# Fitting a helical minibinder to a TenI-family surface

An arginine stands beside a patch of leucines on the surface of our target, a thiamine phosphate synthase/TenI domain-containing protein from Rhodospirillales. With more arginines nearby, the site offers a greasy centre and a positively charged rim. Our binder is a helical miniprotein of 67 residues. Every structure here, and every gain, loss or tie, comes from computation rather than measurement.

Target sequence: MSAGIAAECLAVKRRHKSRLPNLWLLTDQQRCPNPLAAILRLPRHGRAGVLIRHHLPPDQRSTIIRLCHARGIALVIAGATESGAHLRGGRWHDARRPRRGLLTASAHNQIELQNAMRRHVDLVFLSPAFATSSHPGARPLGSVRWARLARSIKLPVLALGGIQPRSLRRLGRFCAGAGGIGLFNATED

Starting binder: MEERRRRIAADFLAWLIDDIALARDLAKQYNSENSAGSDEFREALREFVREEVEDIVREYRRRLRRA

A model of the two together, with the target as the first chain:
Amino acid sequence: MSAGIAAECLAVKRRHKSRLPNLWLLTDQQRCPNPLAAILRLPRHGRAGVLIRHHLPPDQRSTIIRLCHARGIALVIAGATESGAHLRGGRWHDARRPRRGLLTASAHNQIELQNAMRRHVDLVFLSPAFATSSHPGARPLGSVRWARLARSIKLPVLALGGIQPRSLRRLGRFCAGAGGIGLFNATED
Amino acid sequence: MEERRRRIAADFLAWLIDDIALARDLAKQYNSENSAGSDEFREALREFVREEVEDIVREYRRRLRRA
């Protein structure tokens, strides 16, 4: 694990009195179809989380559940009910609070942040913070607007989209952490 | 006193066996899914096993000192 992003995420933890993970791997079919290697690189013991956003074969899903449990990594599987739940844009019909695990949400603007707050989610991924090759047509929020939006709600808000160690510092005191897919690839020395 | 030590040893052996089984399942899934990146995954898996064994040994020694 790179000392850069892990250290920056630990530094932001002091601004929030939450014990929630502040470094998140978010997956999808195209960029991270098999997240096992990335999960092995995540910090242990409650510092990290994984949001699975695509279908996993049952045996792969079972192994990921066991691995996350063994290493103290929070796990949310979108569309499943056995491990947390995820709300896309904080929509009213997408999910219910799980009996176990975290309720997370994604948001792109103030309306979606307010929806997440009304649903009492545990944390929100606010995206896109910065430009990313994954979404070349999307206009990023930038650090000023990102921070203004994160300040507007009383939930932990994590940054998603174009995150690097140095760009995470630009998001200021209302940033509770970061997420992404490629965060863990650039620093294997 | 010796029975207590045997019980502690059996508990940590079970933990080790569970970790080995998980490592085997990880390796099996890697071989079926990620052949092209094998050296990096293999190294990450070795590090996983090393970290788990260190945790087990550390906790085992801690429990024996209290027993």

The binder's Leu22, Leu26, Phe41 and Phe48 cover the target's Leu36, Ala37, Leu40 and Leu67. Around them, acidic side chains pair with the target's Arg41, Arg44, Arg66 and that first arginine, Arg71. Each round mutates the best binder so far, called the parent.

## 1. What happens with a tyrosine on one helix and a leucine on the other?

With Glu33→Tyr/Phe48→Leu, the modelled interface deteriorates sharply. In the parent, Glu33 rests against the target's Asn34, while Phe48 spans the target's Leu40, Leu67 and Arg71. The variant has no reliable pose. Leucine may be too short to replace the ring, but either mutation could be responsible.

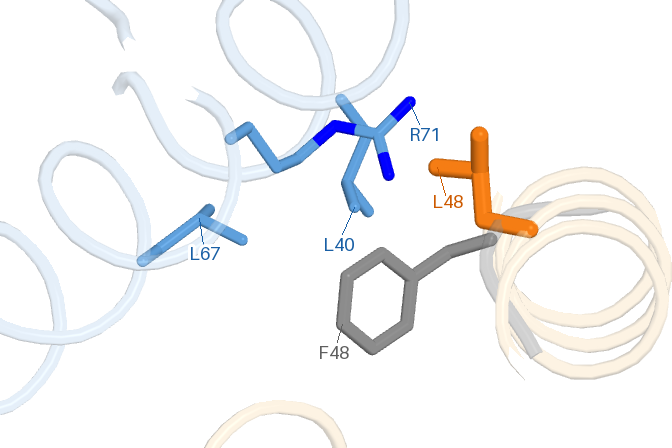
Phe48→Leu laid onto the parent's pose near Leu40, Leu67 and Arg71, with the old side chain gray, the new one orange and target residues blue. Here and below, any dashes link polar atoms that lie close in one sampled model; only those that persist from model to model count as bonds in the text.

## 2. How does adding a lysine and removing an aspartate play out?

Leu22→Lys/Asp55→Ala is predicted to be very damaging. Leu22 normally lies against the target's Arg66 and Leu67, and Asp55 forms a salt bridge with its Arg44. No dependable placement emerges, plausibly because lysine brings positive charge beside an arginine while alanine gives up a charge pair.

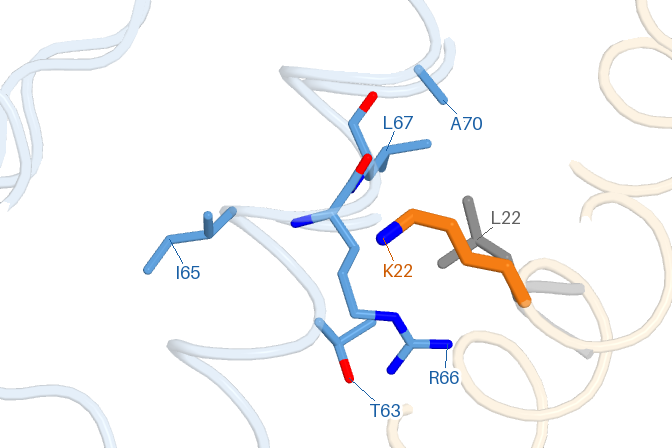
Leu22→Lys on the parent's pose, with the target's Thr63, Ile65, Arg66, Leu67 and Ala70.

## 3. What about two small polar residues and a charge reversal?

For Phe41→Asn/Ala44→Ser/Glu51→Arg, predicted binding is greatly reduced, and the binder's position becomes uncertain. Phe41 and Ala44 both cover the target's Leu40 in the parent, and Glu51 pairs with its Arg71. Polar groups probably suit that leucine poorly, and the new arginine would face its own charge.

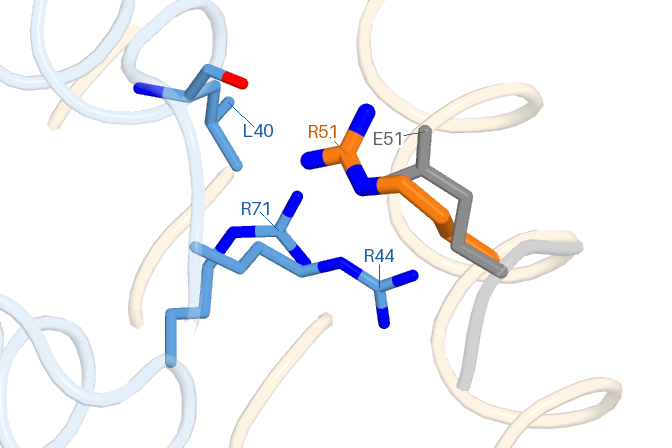
Glu51→Arg on the parent's pose, beside the target's Leu40, Arg44 and Arg71.

## 4. How does the second helix fare with less charge?

Glu40→Ala/Leu45→Met/Glu51→Tyr is expected to reduce affinity. The glutamates form salt bridges with the target's Arg41 and Arg71, respectively, whereas Leu45 only grazes its Leu40. Losing those bridges is a likely cause, though the variant yields no trustworthy structure to check.

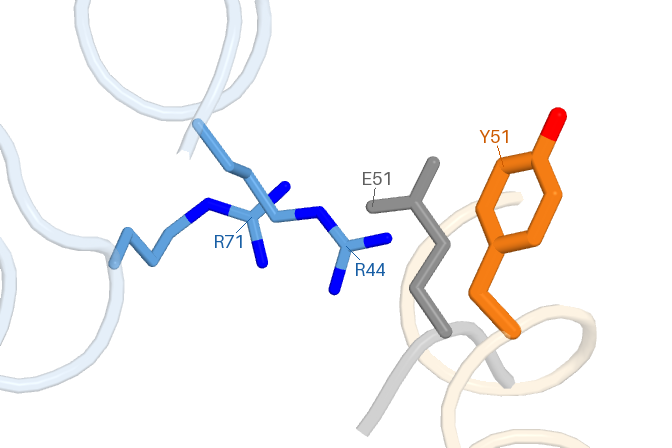
Glu51→Tyr on the parent's pose, near the target's Arg44 and Arg71.

## 5. Can methionine stand in for phenylalanine?

Phe48→Met is predicted to be tolerated, with no clear gain, so the parent stays. Methionine keeps contact with the target's Leu40 and Arg71 but lets go of Leu67. Its long, flexible, nonpolar chain apparently fills enough of the space left by the ring.

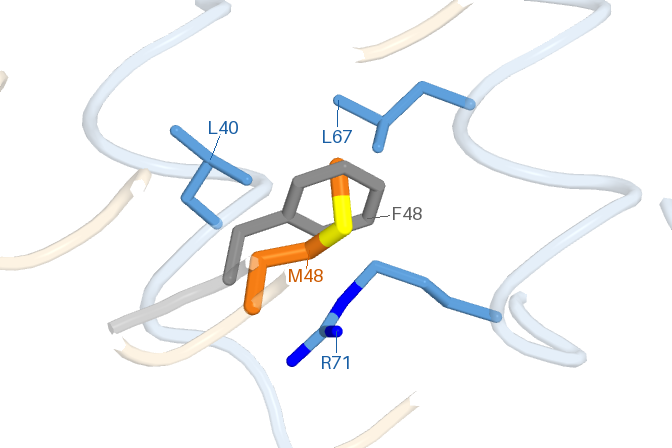
Phe48→Met with the target's Leu40, Leu67 and Arg71.

## 6. What do three amide substitutions do?

After Leu26→Gln/Gln29→Asn/Leu45→Asn, the modelled interface deteriorates badly and no convincing pose remains. The parent's Leu26 sits among the target's Leu36, Thr63 and Leu67, and Gln29 hydrogen bonds to its Thr63 and Asp59 backbone. Burying an amide at position 26 may be costly. Asparagine also favors helices less than the residues it replaces at 29 and 45.

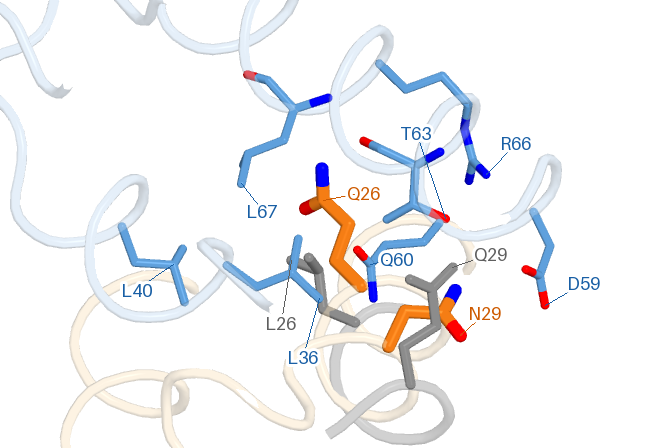
Leu26→Gln/Gln29→Asn on the parent's pose, facing target residues including Leu36, Asp59, Thr63 and Leu67.

## 7. What if two side chains on the second helix shrink?

Phe48→Leu/Glu52→Ala is expected to reduce affinity substantially. Both original residues meet the target's Arg71, one through packing and the other through a salt bridge. The variant cannot be placed with confidence. As in round 1, leucine at 48 is a suspect, but it again has company.

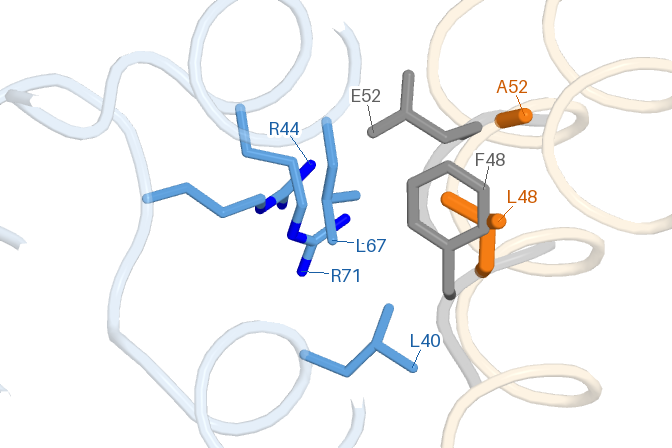
Phe48→Leu/Glu52→Ala on the parent's pose, with the target's Leu40, Arg44, Leu67 and Arg71.

## 8. How does methionine do alongside other mutations?

Leu22→Gln/Phe48→Met/Glu52→Phe leaves predicted binding far weaker, with no settled pose. Since Met48 is tolerated alone, suspicion falls on the other two. Glutamine puts a polar group by the target's Leu67, and phenylalanine cannot form Glu52's salt bridge with the target's Arg71.

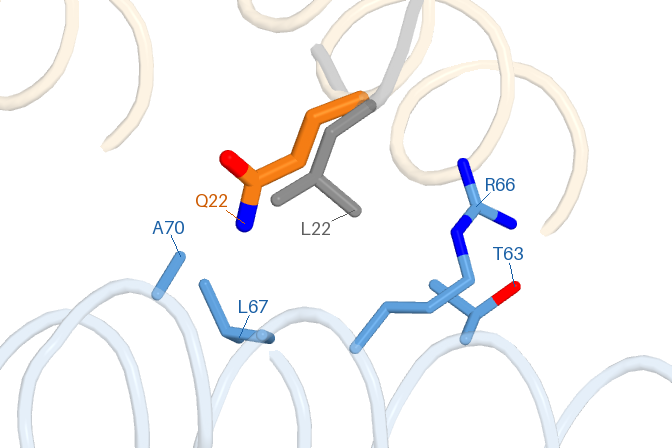
Leu22→Gln on the parent's pose, near the target's Thr63, Arg66, Leu67 and Ala70.

## 9. Are leucine and isoleucine interchangeable here?

Leu22→Ile alone is predicted to be severely damaging, and the binder loses its well-defined placement. Isoleucine is just as greasy but branches closer to the backbone. The spot against the target's Arg66 and Leu67 therefore seems to need leucine's shape, consistent with the poor showing of variants carrying lysine or glutamine there.

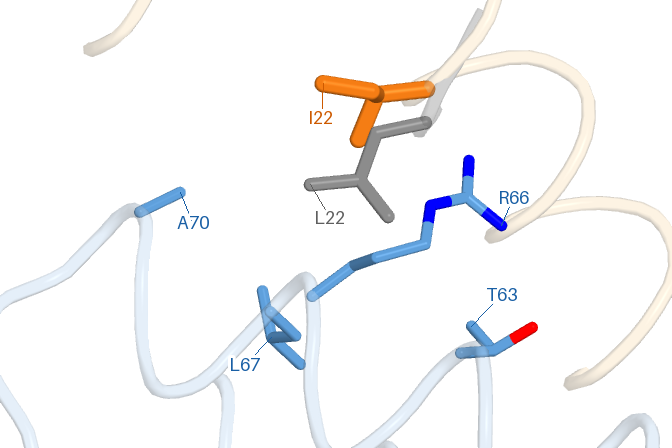
Leu22→Ile on the parent's pose, near the target's Thr63, Arg66, Leu67 and Ala70.

## 10. What does reversing the charge at position 47 do?

With Glu47→Arg, the modelled interface improves, and this variant becomes the parent. Neither side chain touches the target consistently at this stage, so the contacts do not explain the gain. An effect on the binder's own helix is one possibility.

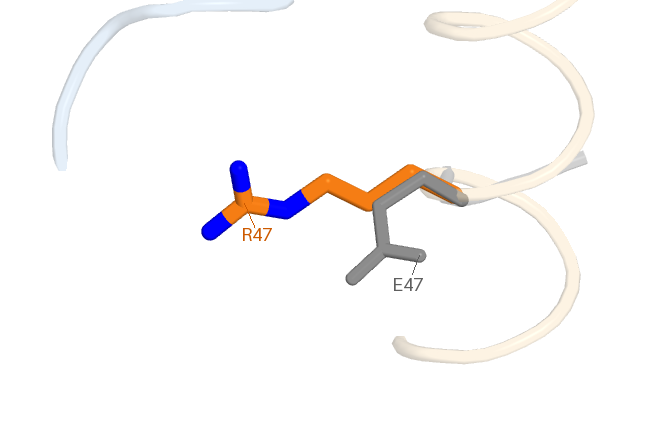
Glu47→Arg, with the old binder laid onto the new pose and no target residue close enough to draw.

## 11. What follows from a nonpolar residue at position 11?

Asp11→Ile greatly reduces predicted binding. Neither residue makes lasting contact with the target, yet the binder shifts. Its second helix gains contacts with the target's Ala37, Leu40 and Arg44, while its Leu26 leaves the target's Leu36, Thr63 and Leu67. That lost packing may account for the decline, though the cause of the shift is unclear.

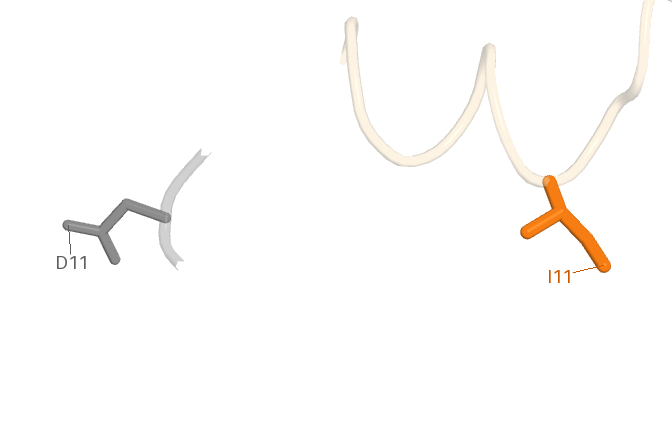
Asp11→Ile, with the old binder laid onto the new pose and no target residue within drawing range.

## 12. What if two side chains grow longer?

Asp18→Glu/Ala44→Leu is expected to enhance affinity, and both mutations carry forward. Glu18 forms a salt bridge with the target's Arg91, where aspartate had no regular partner. Leu44 extends alanine's contact with the target's Leu40 to Ala37 and Arg41, and the binder's Glu40 regains its bridge to that arginine. Extra reach plausibly helps at both positions.

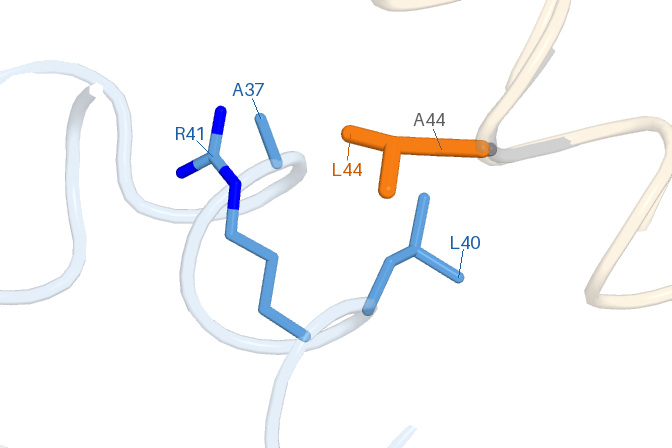
Ala44→Leu against the target's Ala37, Leu40 and Arg41.

## 13. How does replacing two glutamates turn out?

Under Glu18→Asp/Glu51→Leu, the modelled interface deteriorates steeply. Asp18 no longer reaches the target's Arg91. Leu51 still leans on the target's Arg44, but glutamate's salt bridges to Arg44 and Arg71 are gone. Packing alone seems a poor substitute for charge pairing, although the two losses cannot be separated.

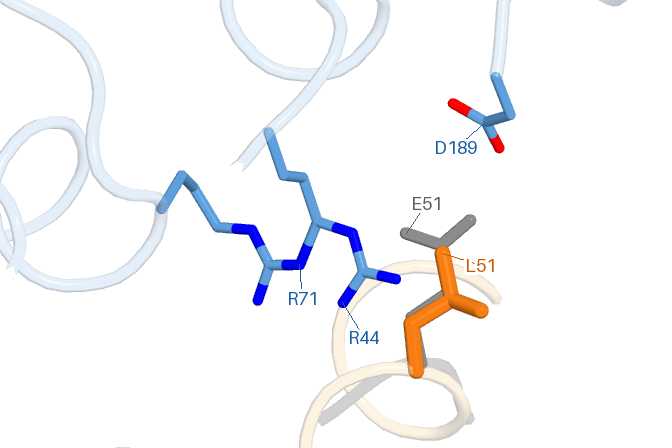
Glu51→Leu with the target's Arg44, Arg71 and Asp189.

## 14. What comes of trimming three side chains?

Leu44→Ala/Phe48→Leu/Glu51→Asp is predicted to be highly damaging, and the pose becomes unreliable. The first two mutations remove bulk over the target's Leu40. Aspartate keeps the charge at 51 but may be too short to bridge the target's Arg44 and Arg71.

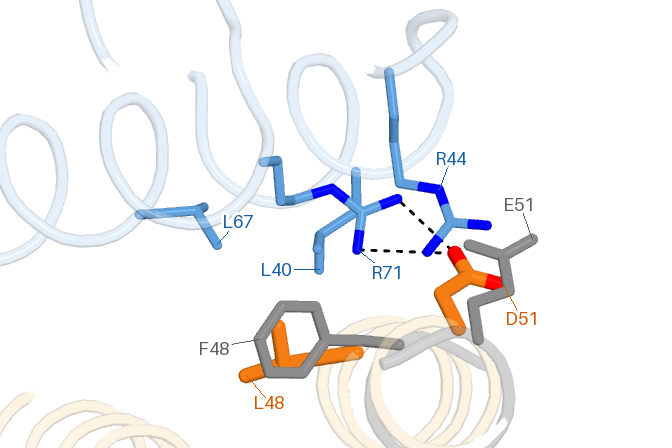
Phe48→Leu/Glu51→Asp, with the target's Leu40, Arg44, Leu67 and Arg71.

## 15. What about arginine and isoleucine in place of two acids?

Predicted binding drops heavily with Glu33→Arg/Glu51→Ile, and no credible pose is found. The parent's Glu33 hydrogen bonds to the target's Asn34, and isoleucine cannot match Glu51's pairing with the target's arginines. Every replacement of Glu51 so far accompanies a decline, though always alongside other mutations.

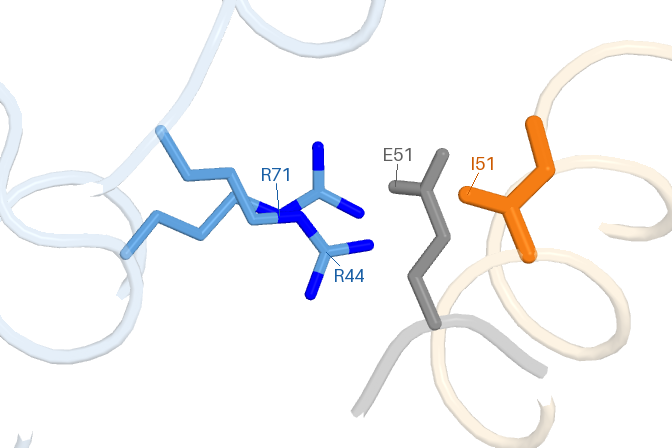
Glu51→Ile beside the target's Arg44 and Arg71.

## 16. How do branched side chains fare on the first helix?

Leu26→Ile/Gln29→Val is predicted to be advantageous and gives the next parent. Ile26 keeps leucine's contacts with the target's Leu36, Thr63 and Leu67. Val29 gives up a hydrogen bond to the target's Asp59 backbone and nestles against Leu36, Asp59 and Gln60. Compact nonpolar packing may suit this corner, but neither mutation is tested alone.

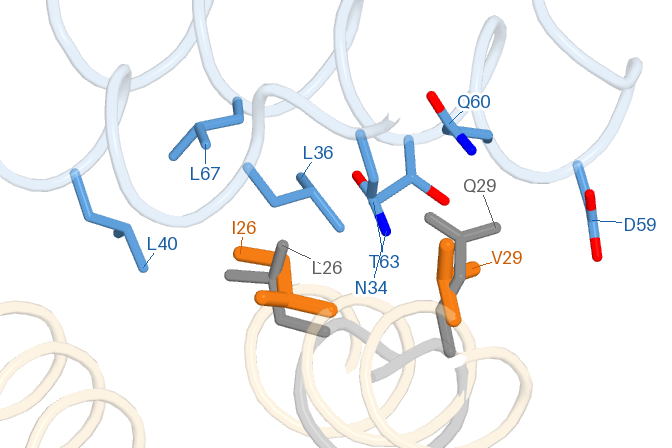
Leu26→Ile/Gln29→Val among target residues including Leu36, Asp59, Gln60, Thr63 and Leu67.

## 17. What do three mutations along the first helix bring?

Asp19→Leu/Lys28→Arg/Tyr30→Gln improves predicted binding, and all three are kept. The old residues have at most glancing contacts. Now Leu19 lies against the target's Trp92, Arg28 forms a salt bridge with its Asp59, and Gln30 hydrogen bonds to its Asn34. The binder's Glu18 also meets the tryptophan and Glu52 pairs with the target's Arg44, while Ile26 slips off the target's Leu36. The gain may reflect this wider, chemically matched footprint.

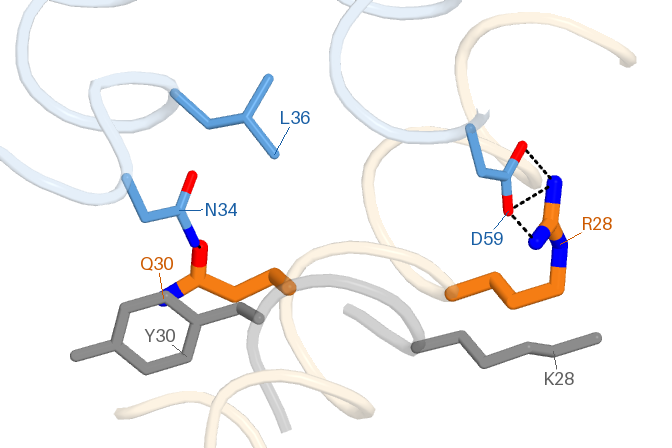
Lys28→Arg/Tyr30→Gln with the target's Asn34, Leu36 and Asp59.

## 18. What difference do a serine and a glycine make?

With Ala21→Ser/Asn34→Gly, predicted binding is essentially unchanged, so the parent stands. Ser21 hydrogen bonds to the target's Arg66, which alanine only brushes, and the binder's loop position 34 has no stable target contact either way. Elsewhere, Arg47 moves away from the like-charged target Arg71, and Glu51 loses packing on the target's Arg44. These small changes may cancel.

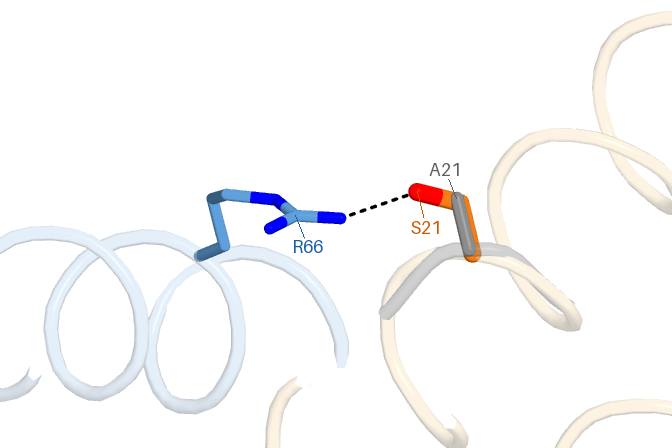
Ala21→Ser beside the target's Arg66.

## What does this target want from a binder?

The best design is the one from round 17, carrying Asp18→Glu/Asp19→Leu/Leu26→Ile/Lys28→Arg/Gln29→Val/Tyr30→Gln/Ala44→Leu/Glu47→Arg. Its predicted binding is much improved over the start, and its interface is modelled with confidence.

Final binder: MEERRRRIAADFLAWLIELIALARDIARVQNSENSAGSDEFRELLRRFVREEVEDIVREYRRRLRRA

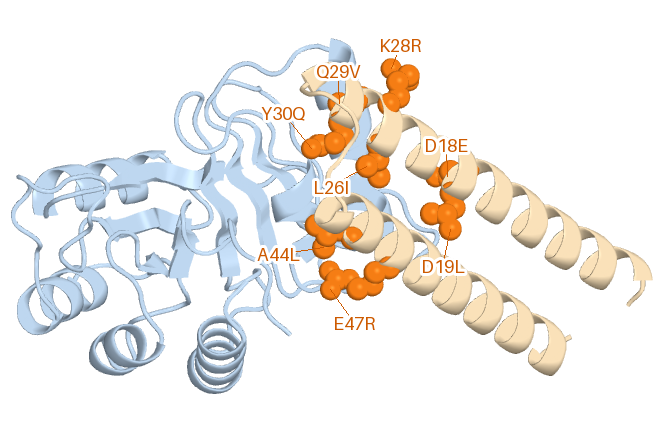
The final complex, with the target pale blue, the binder pale orange and side chains that differ from the start as orange spheres.

The predictions favor a well-fitted nonpolar centre. That means leucine at binder position 22, isoleucine and valine at 26 and 29, and Phe41, Leu44 and Phe48 over the target's Leu40, with methionine acceptable at 48. At the edge, the binder's Trp15, Leu19 and Ile56 cover the target's Trp92.

Around that centre, they favor acids that reach the target's arginines: Glu18 for Arg91, Asp25 for Arg66, Glu40 for Arg41, Glu51 and Glu52 for Arg44 and Arg71, and Asp55 for Arg44. The binder's Arg28 and Gln30 complement the target's Asp59 and Asn34. Arginine is also preferred at binder position 47, for unclear reasons.

The clearest mutations to avoid are Leu22→Ile and Asp11→Ile, each predicted to be very damaging alone. On the evidence of combined mutations, the predictions also discourage polar residues in the nonpolar centre, leucine at 48, and shortening or removing the acids that face the arginine rim.